# A nanobody against intraflagellar transport protein 25 homolog, edit by edit

The target is the intraflagellar transport protein 25 homolog from Gamasina.

Target sequence: MGFEYDVTMVSSYDTLYPCENITNGSGAGFWTTTGTYPQCLVITLKETTHVKSLELFSCNVKGLRIEGSASESEALNFEEITQQEIPPGNLQKTTVSDINGDFKHLKFDILSGHEHFASIHDLTVMNG

Starting nanobody, numbered sequentially along the chain: EVQLVESGGGLVQAGGSLRLSCVASGITFGNGRTAWYRQPPGNERDWVATILAELTTYADSVKGRFTVSRDNAKNTLYLQMNSLEPEDTATYYCWDRRNNIWGQGTLVTVSS

In silico complex, binder last:
């Protein structure tokens, strides 16, 4: 069972692909990068939540760093959860397990890509 | 009532093919994330394949042999399974992310 979240910040934006479309697994759209790497996206959970695992569906992401913050305010003190290199594929599935932290915000840093553009299609935050 | 119903499972000889179907009622798949999982006898449920909009991804063990697809006009998710191996023996389930609902499963048995 995934937790609800909002996309609260993106480092780049294409009006044809509004990032709000990736919430709750609707499949209506995706967020795409529109500039040079690195690029990032931040999601904010409805409340500070004990996060056990994350699941990310994406395209063309290569270097990925995921960070979390328990900050209730806008001063977001992120700490690194993981950094990975993602193999190429038509649709990439990335699972991060054994996270044992309380977070309000999660930041997804796309450090590099397999192509000029990368995209995030779905994010699931799980306690279990 | 919201439900997913798998069909198309059965006994097949190694090297053979099967096509599984998952029909949704009470919801529509649309462009949402839907997936096939399988549970081999006595084992945990394993991810097989995902479709999200028109994009697909597969577990390494089935890549090149299985194809997931969706027909939105029929509100049906498919799994085409080719070059079946005894290790593919499992109960196959479909799953819809948005509604967090599973089907009842369809048994596939691959004999050598």
């Amino acid at each position: 069972m995934g937790f609800e979240y909002d996309v609260t910040m993106v480092s780049s934006y294409d009006t044809l692909y509004p990032c709000e479309n990736i919430t709750n697994g609707s499949g209506a759209g995706f967020w795409t990068t529109t500039g040079t790497y690195p690029q990032c996206l931040v999601i904010t959970l409805k409340e500070t939540t004990h996060v056990k695992s994350l699941e990310l569906f994406s395209c063309n992401v290569k270097g990925l760093r995921i960070e979390g913050s328990a900050s209730e305010s806008e001063a977001l003190n992120f700490e690194e959860i993981t950094q990975q290199e993602i193999p190429p594929g038509n649709l990439q599935k990335t699972t991060v397990s054994d996270i044992n932290g309380d977070f309000k915000h999660l930041k997804f840093d796309i450090l590099s890509g397999h192509e000029h553009f990368a995209s995030i299609h779905d994010l699931t935050v799980m306690n279990g | 009532e919201v439900q997913l119903v798998e069909s198309g499972g059965g006994l097949v000889q190694a090297g053979g093919s099967l096509r599984l179907s998952c029909v949704a009622s009470g919801i529509t798949f649309g462009n949402g994330r839907t997936a096939w999982y399988r549970q081999p006898p006595g084992n945990e449920r394993d991810w097989v394949a995902t479709i999200l909009a028109e994009l697909t991804t597969y577990a390494d063990s089935v890549k090149g042999r299985f194809t997931v697809s969706r027909d939105n006009a029929k509100n049906t998710l498919y799994l085409q399974m080719n070059s079946l191996e005894p290790e593919d023996t499992a109960t196959y389930y479909c799953w819809d992310r948005r509604n967090n609902i599973w089907g009842q499963g369809t048994l596939v048995t691959v004999s050598s």

Every structure here is a computed model, and every rise, fall or lack of change in binding is a computational estimate, not a measurement.

## CDR1 and CDR3 together

The first step makes two edits to the starting nanobody: isoleucine in place of Gly32 in CDR1, and tyrosine in place of Asn100 in CDR3. Gly32 only grazes the target's Gly25, Ser26 and Gly27, while Asn100 rests against the target's Met1. Predicted affinity falls sharply, and the starting design remains the incumbent. The model finds no dependable placement for the variant, so its contacts cannot be read. Both edits add bulk, which may be hard to accommodate, but nothing here separates their effects.

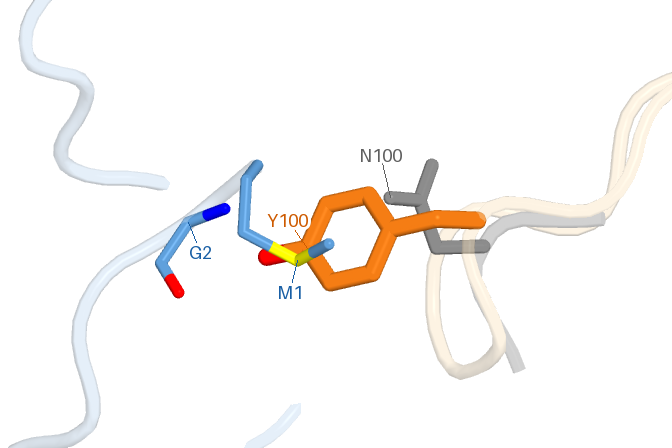
Tyrosine in place of Asn100, laid onto the incumbent's pose, near the target's Met1 and Gly2; old side chain gray, new one orange, target residues blue. Here and below, any dashes link polar atoms that lie close in one sampled model; only those that persist from model to model count as bonds in the text.

## CDR2 beside Leu91

The next step puts serine in place of Leu55. This CDR2 leucine packs against the target's Leu91, one hydrophobic side chain on another. The edit is predicted to impair binding severely, so Leu55 stays. No reliable pose emerges for the variant. Serine is small and polar, and probably cannot replace the hydrophobic surface that leucine offers.

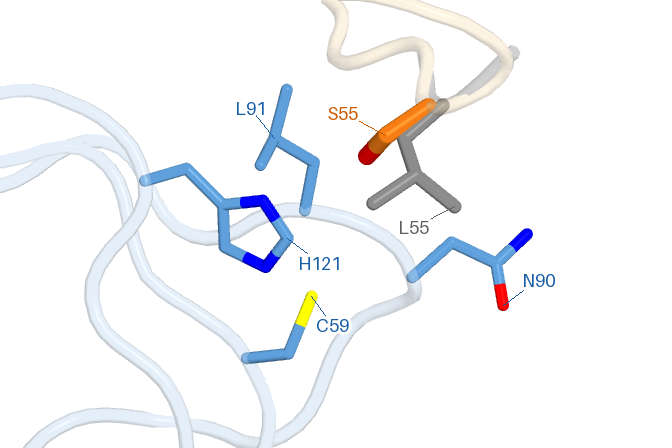
Serine in place of Leu55, laid onto the incumbent's pose, with the target's Cys59, Asn90, Leu91 and His121.

Valine in place of Leu55 tests a gentler change at the same contact with the target's Leu91: the side chain stays hydrophobic but becomes shorter. Again predicted affinity drops steeply, and the incumbent is unchanged. The variant's position is too uncertain to reveal new contacts. Since valine is hydrophobic too, the likely problem is its smaller reach.

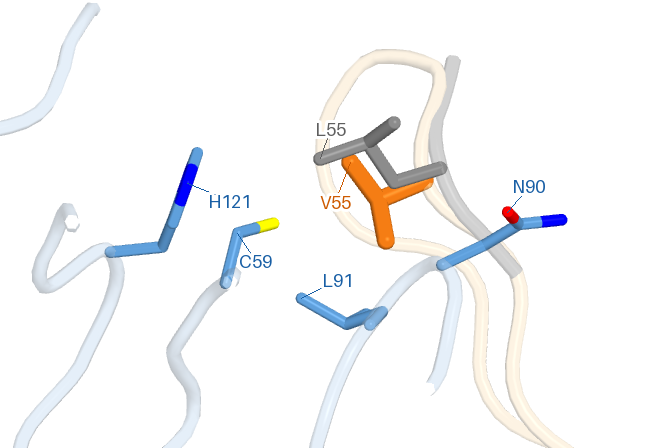
Valine in place of Leu55, laid onto the incumbent's pose, with the target's Cys59, Asn90, Leu91 and His121.

Two positions along, the edit is methionine in place of Thr57. The threonine packs on the target's Phe57 and Leu91, and its side chain hydrogen-bonds to the backbone of that same Leu91. The step is predicted to weaken binding greatly, and Thr57 is kept. The modelled interface is not trustworthy enough to show what methionine touches. Its longer side chain may simply be too large for this spot.

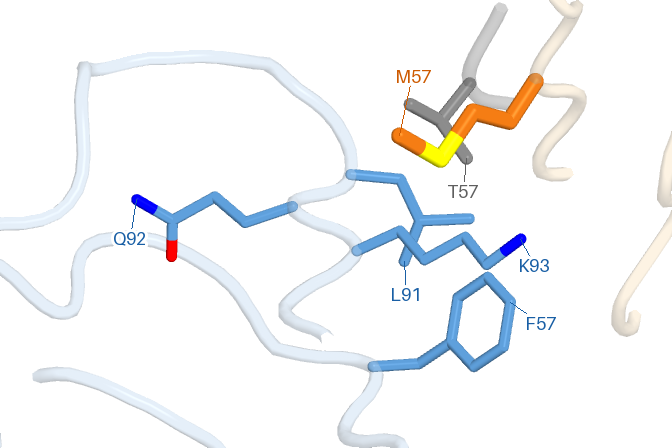
Methionine in place of Thr57, with the target's Phe57, Leu91, Gln92 and Lys93.

## CDR3 beside Asn24 and Asp122

Now tyrosine goes in place of Arg98 in CDR3. The arginine makes only glancing contact with the target's Asn24 and Gly25. This edit is predicted to improve binding, and the design carrying Tyr98 becomes the incumbent. Tyr98 packs on the target's Asn24 and Ser26. A plausible reason is that its aromatic ring offers a broad surface for packing where arginine made little use of its charge.

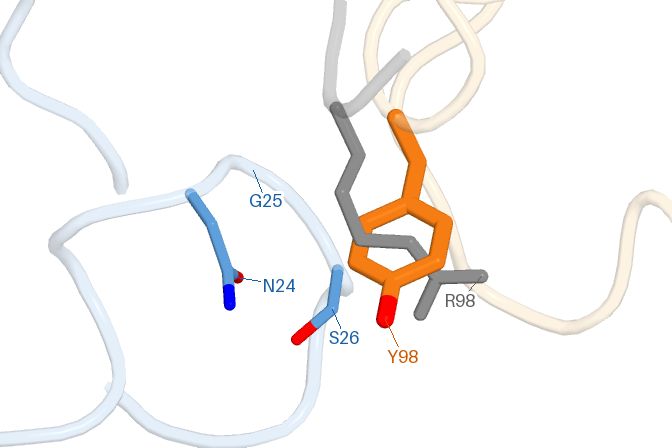
Tyrosine in place of Arg98, with the target's Asn24, Gly25 and Ser26.

With Tyr98 in place, the following step tries glutamine in place of Arg97. This CDR3 arginine forms a salt bridge with the target's Asp122, hydrogen-bonds to Thr124 and to the backbone of Asn24, and packs on Asn24, Gly25 and Asp122. Predicted affinity collapses, so Arg97 remains. No settled pose is available for the variant. Glutamine is polar but uncharged, so the loss of the salt bridge is the likeliest cause.

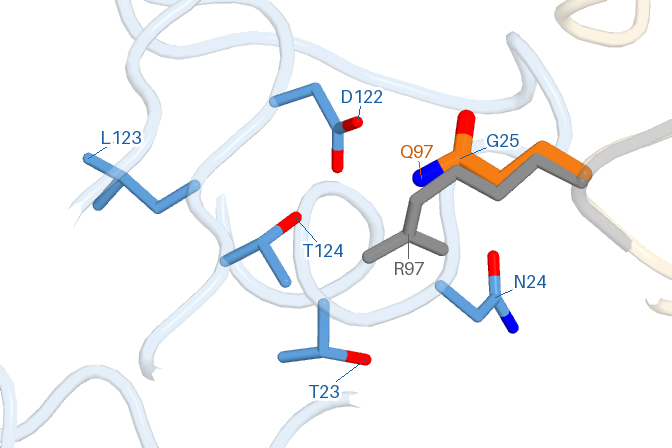
Glutamine in place of Arg97, laid onto the incumbent's pose, with the target's Thr23, Asn24, Gly25, Asp122, Leu123 and Thr124.

## CDR2 between His121 and Leu91

Back in CDR2, phenylalanine takes the place of Leu52, which packs on the target's His121. Predicted affinity falls, though less drastically than in the previous step, and Leu52 stays. Phe52 actually touches more of the target: Gly25, Gly27, Leu91, His121 and Asp122. Elsewhere, Leu55 gains packing on Asn90, but Thr57 and Arg97 lose packing on Phe57 and Gly25, and Gly32 loses a backbone hydrogen bond with Ser26. The larger ring may disturb these neighbouring contacts.

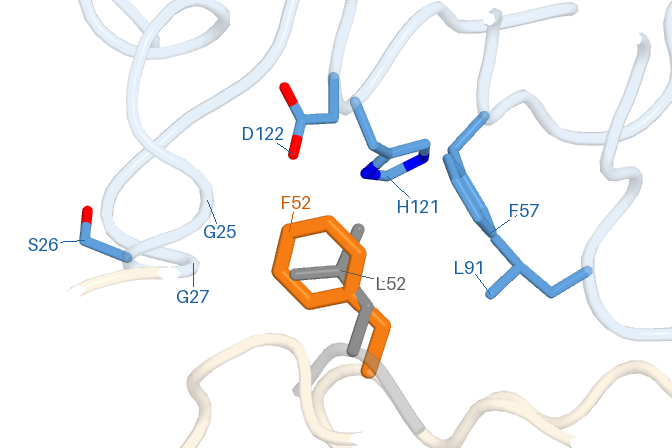
Phenylalanine in place of Leu52, with the target's Gly25, Ser26, Gly27, Phe57, Leu91, His121 and Asp122.

Valine in place of Leu55 then returns, this time in the incumbent with Tyr98. Leu55 still packs on the target's Leu91. The estimate again shows a large loss, and the edit is not carried forward. As before, the variant has no well-defined pose. Tyr98 does not rescue the change, which fits the idea that valine is too short here.

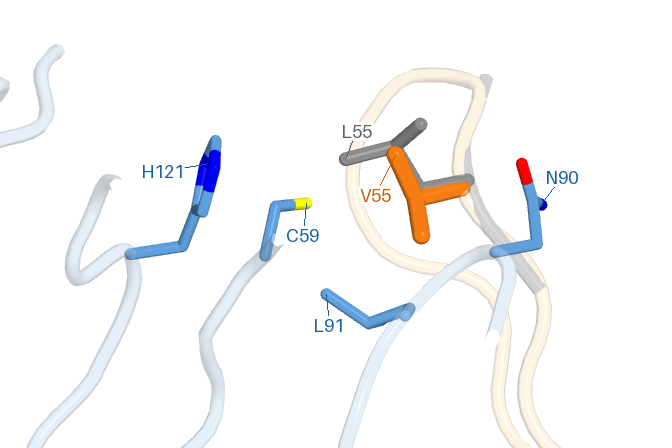
Valine in place of Leu55, laid onto the incumbent's pose, with the target's Cys59, Asn90, Leu91 and His121.

At position 52, the next edit is isoleucine in place of Leu52, whose partner is the target's His121. Predicted affinity is essentially level, and the incumbent keeps its leucine. Ile52 packs on the target's Phe57 and Leu91 instead of His121. The two side chains are similar in size and both hydrophobic, so one set of contacts may roughly offset the other.

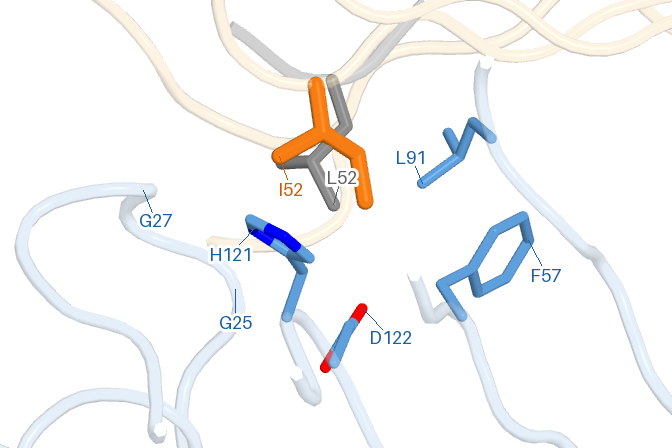
Isoleucine in place of Leu52, with the target's Gly25, Gly27, Phe57, Leu91, His121 and Asp122.

## CDR2 from Gly27 to Phe57

Arginine in place of Ala53 is next. The alanine, also in CDR2, has no steady contact with the target. Predicted affinity rises, and Arg53 joins Tyr98 in the new incumbent. Its side chain packs on the target's Gly27, hydrogen-bonds to that residue's backbone and forms another hydrogen bond with His121. The longer, polar side chain probably helps by making contacts that alanine cannot.

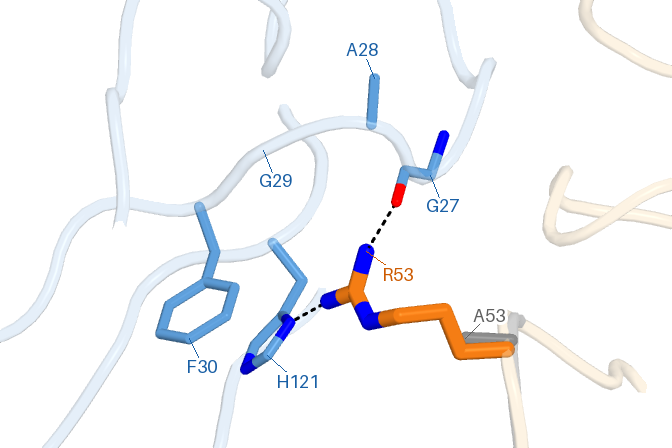
Arginine in place of Ala53, with the target's Gly27, Ala28, Gly29, Phe30 and His121.

The following step pairs alanine in place of Thr50 with phenylalanine in place of Leu55. Thr50 packs on the target's Phe57, and Leu55 on its Leu91. Together the edits are predicted to cut affinity heavily, so neither is kept. Ala50 still packs on Phe57, while Phe55 reaches both Cys59 and Leu91. These contacts do not explain the loss, and the pair leaves the blame unassigned.

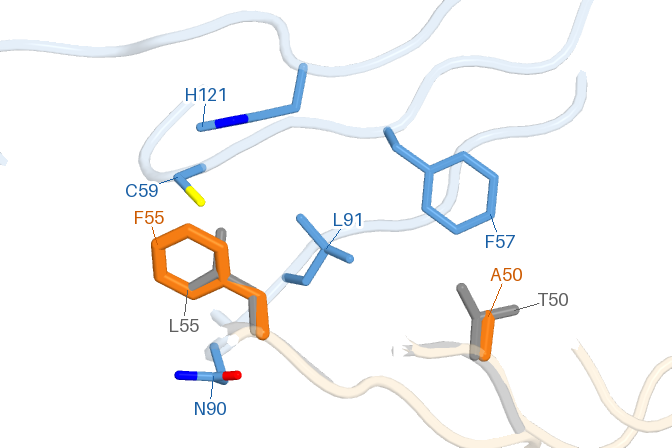
Phenylalanine in place of Leu55 and alanine in place of Thr50, with the target's Phe57, Cys59, Asn90, Leu91 and His121.

## CDR1 and CDR2 near Gly27

Aspartate in place of Asn31 changes a CDR1 residue that lightly brushes the target's Ser26 and Gly27. The prediction is much weaker binding, and Asn31 stays. The model cannot place the variant with confidence. The old contacts are too slight to account for so large a drop; the added negative charge may be poorly tolerated, but that remains a guess.

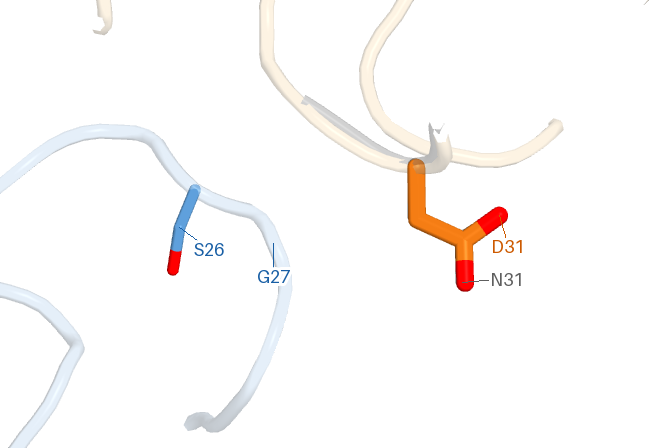
Aspartate in place of Asn31, laid onto the incumbent's pose, with the target's Ser26 and Gly27.

Leucine in place of Arg53 revisits a side chain that packs on the target's Gly27 and hydrogen-bonds to its backbone and to His121. Predicted affinity plunges, and Arg53 is retained. Leu53 makes only slight contact with the target's Gly27 and Phe30. Leucine's side chain cannot form hydrogen bonds, so losing those links is a reasonable explanation.

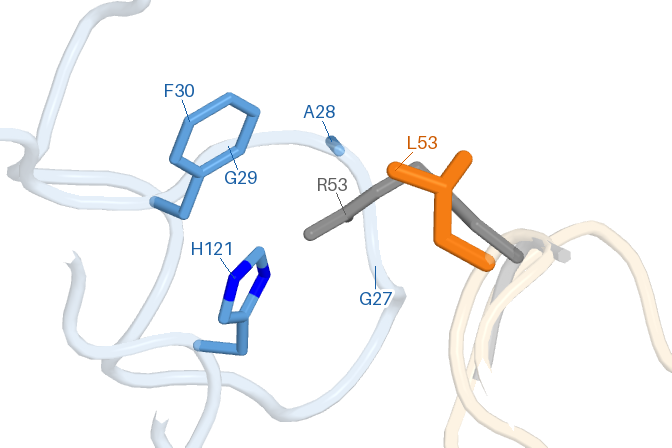
Leucine in place of Arg53, with the target's Gly27, Ala28, Gly29, Phe30 and His121.

## Around Phe57 and Leu91

This step combines leucine in place of Arg33 in CDR1 with valine in place of Thr57 in CDR2. Arg33 forms salt bridges with the target's Glu55 and Asp122, packs on Phe57 and Asp122, and shares a backbone hydrogen bond with Gly25. Thr57 packs on Phe57 and Leu91 and hydrogen-bonds to the latter's backbone.

The pair is predicted to improve binding, and both edits enter the incumbent beside Tyr98 and Arg53. Leu33 keeps the backbone hydrogen bond and packs on Gly25, Phe57 and Asp122; Val57 packs on Phe57, Leu91 and Lys93. The salt bridges, Thr57's hydrogen bond and a backbone link from Gly32 to Ser26 are gone. Added hydrophobic surface near Phe57 may compensate, but the edits' separate contributions are unknown.

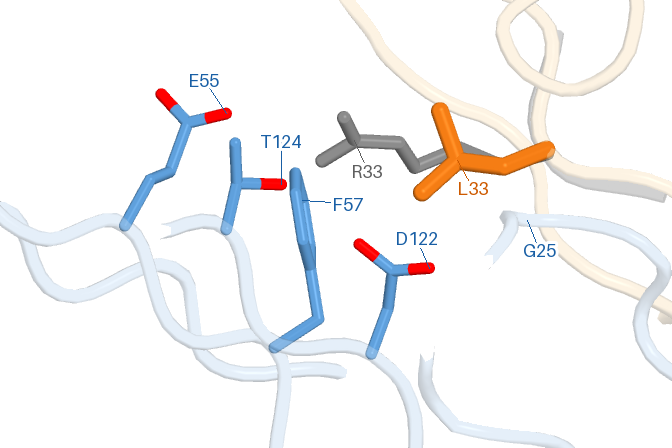
Leucine in place of Arg33, with the target's Gly25, Glu55, Phe57, Asp122 and Thr124.

Tyrosine in place of Leu55 brings a large aromatic side chain to the position that packs on the target's Leu91. It is predicted to impair binding, and the leucine stays. Tyr55 touches Cys59, Asn90, Leu91 and His121, more of the target than before, so the contact list does not explain the decline. Its extra bulk may carry a cost.

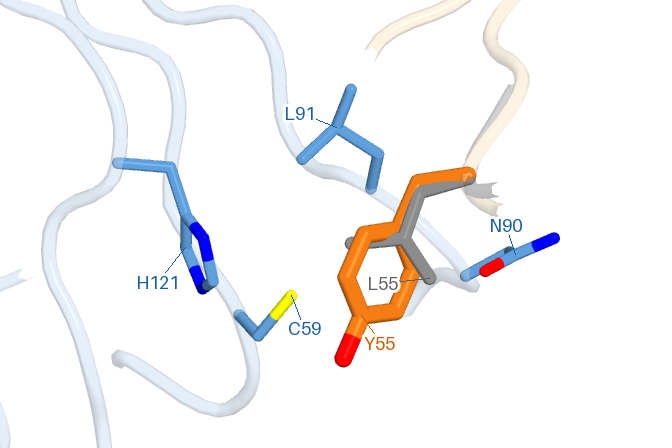
Tyrosine in place of Leu55, with the target's Cys59, Asn90, Leu91 and His121.

## CDR3 and its neighbours

Isoleucine in place of Arg97 replaces a charged side chain with a hydrophobic one. In the incumbent, Arg97 has its salt bridge to the target's Asp122, hydrogen bonds to Thr124 and the backbones of Thr23, Asn24 and Leu123, and packing on Asn24, Gly25 and Asp122. Predicted affinity falls dramatically; Arg97 stays. No firm pose is found for the variant. Isoleucine cannot supply the lost charge, a likely reason for the drop.

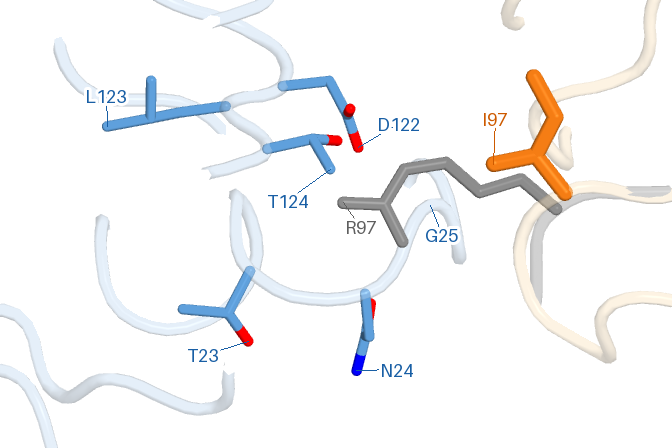
Isoleucine in place of Arg97, laid onto the incumbent's pose, with the target's Thr23, Asn24, Gly25, Asp122, Leu123 and Thr124.

Glutamate in place of Leu52 introduces a negative charge where leucine packs on the target's His121. The result is a severe predicted loss, and the incumbent does not change. The variant's contacts remain unresolved. A charged side chain is probably a poor substitute for leucine's hydrophobic packing.

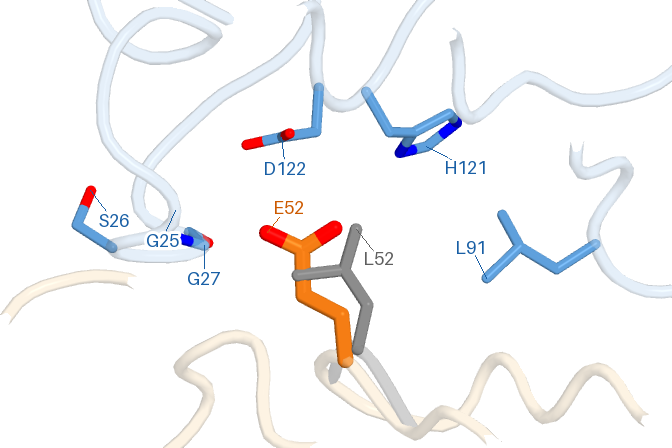
Glutamate in place of Leu52, laid onto the incumbent's pose, with the target's Gly25, Ser26, Gly27, Leu91, His121 and Asp122.

Methionine in place of Leu33 is then paired with isoleucine in place of Arg97. Leu33 packs on the target's Gly25, Phe57 and Asp122, while Arg97 holds the salt bridge and hydrogen bonds just described. Together they are predicted to damage binding badly, and neither is adopted. The nanobody shifts on the target: Met33 now packs on Met9 and Ile97 on Tyr13, while Leu52, Arg53 and Tyr98 lose packing on His121, Gly27 and Asn24. Losing Arg97's charge is a likely contributor, since isoleucine there also fails alone; methionine's share is unknown.

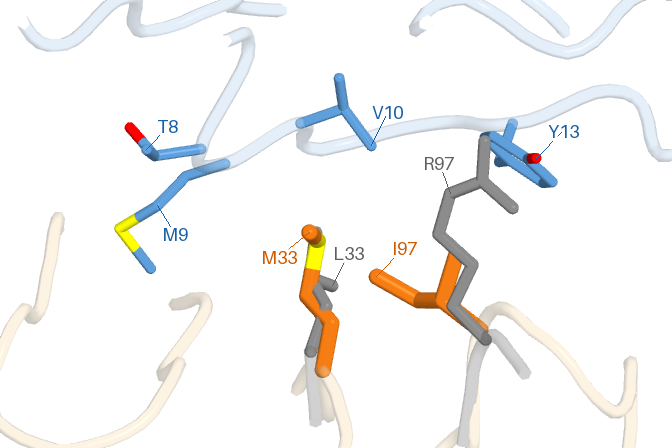
Isoleucine in place of Arg97 and methionine in place of Leu33, with the old binder laid onto the new pose, near the target's Thr8, Met9, Val10 and Tyr13.

## The complete complex

The best design overall carries Leu33, Arg53, Val57 and Tyr98, and its predicted affinity is far above that of the starting nanobody.

Final nanobody: EVQLVESGGGLVQAGGSLRLSCVASGITFGNGLTAWYRQPPGNERDWVATILRELTVYADSVKGRFTVSRDNAKNTLYLQMNSLEPEDTATYYCWDRYNNIWGQGTLVTVSS

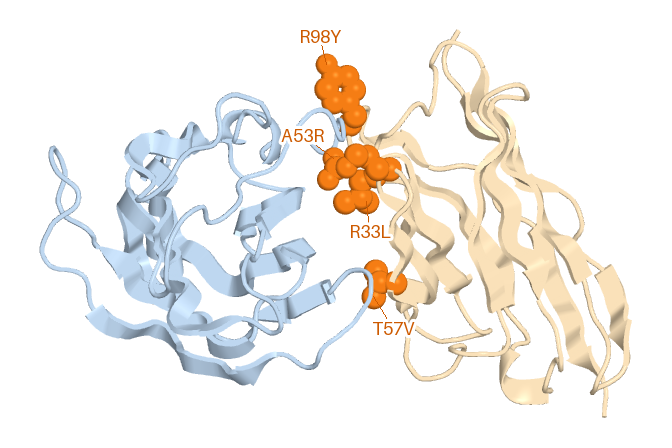
The whole final complex, with the target pale blue, the binder pale orange, and the side chains that differ from the start shown as orange spheres.

## What this target wants from a binder

The predictions most clearly favor keeping a positive charge at binder position 97, facing the target's Asp122: neither glutamine nor isoleucine replaces arginine. At position 53, they favor arginine's hydrogen bonds to Gly27 and His121 over alanine or leucine.

Leucine is the best choice tried at position 55, against the target's Leu91. Serine and valine fare much worse, tyrosine also loses ground, and phenylalanine fails in a paired edit. At position 52, leucine and isoleucine are nearly interchangeable; phenylalanine is less favorable, and glutamate should be avoided.

Near the target's Phe57, leucine at 33 and valine at 57 work as a pair, though neither has been tested alone. Methionine at 57 is disfavored. Tyrosine suits position 98, beside Asn24 and Ser26. The predictions also advise against aspartate at 31, and they show that touching more of the target does not by itself make a better binder.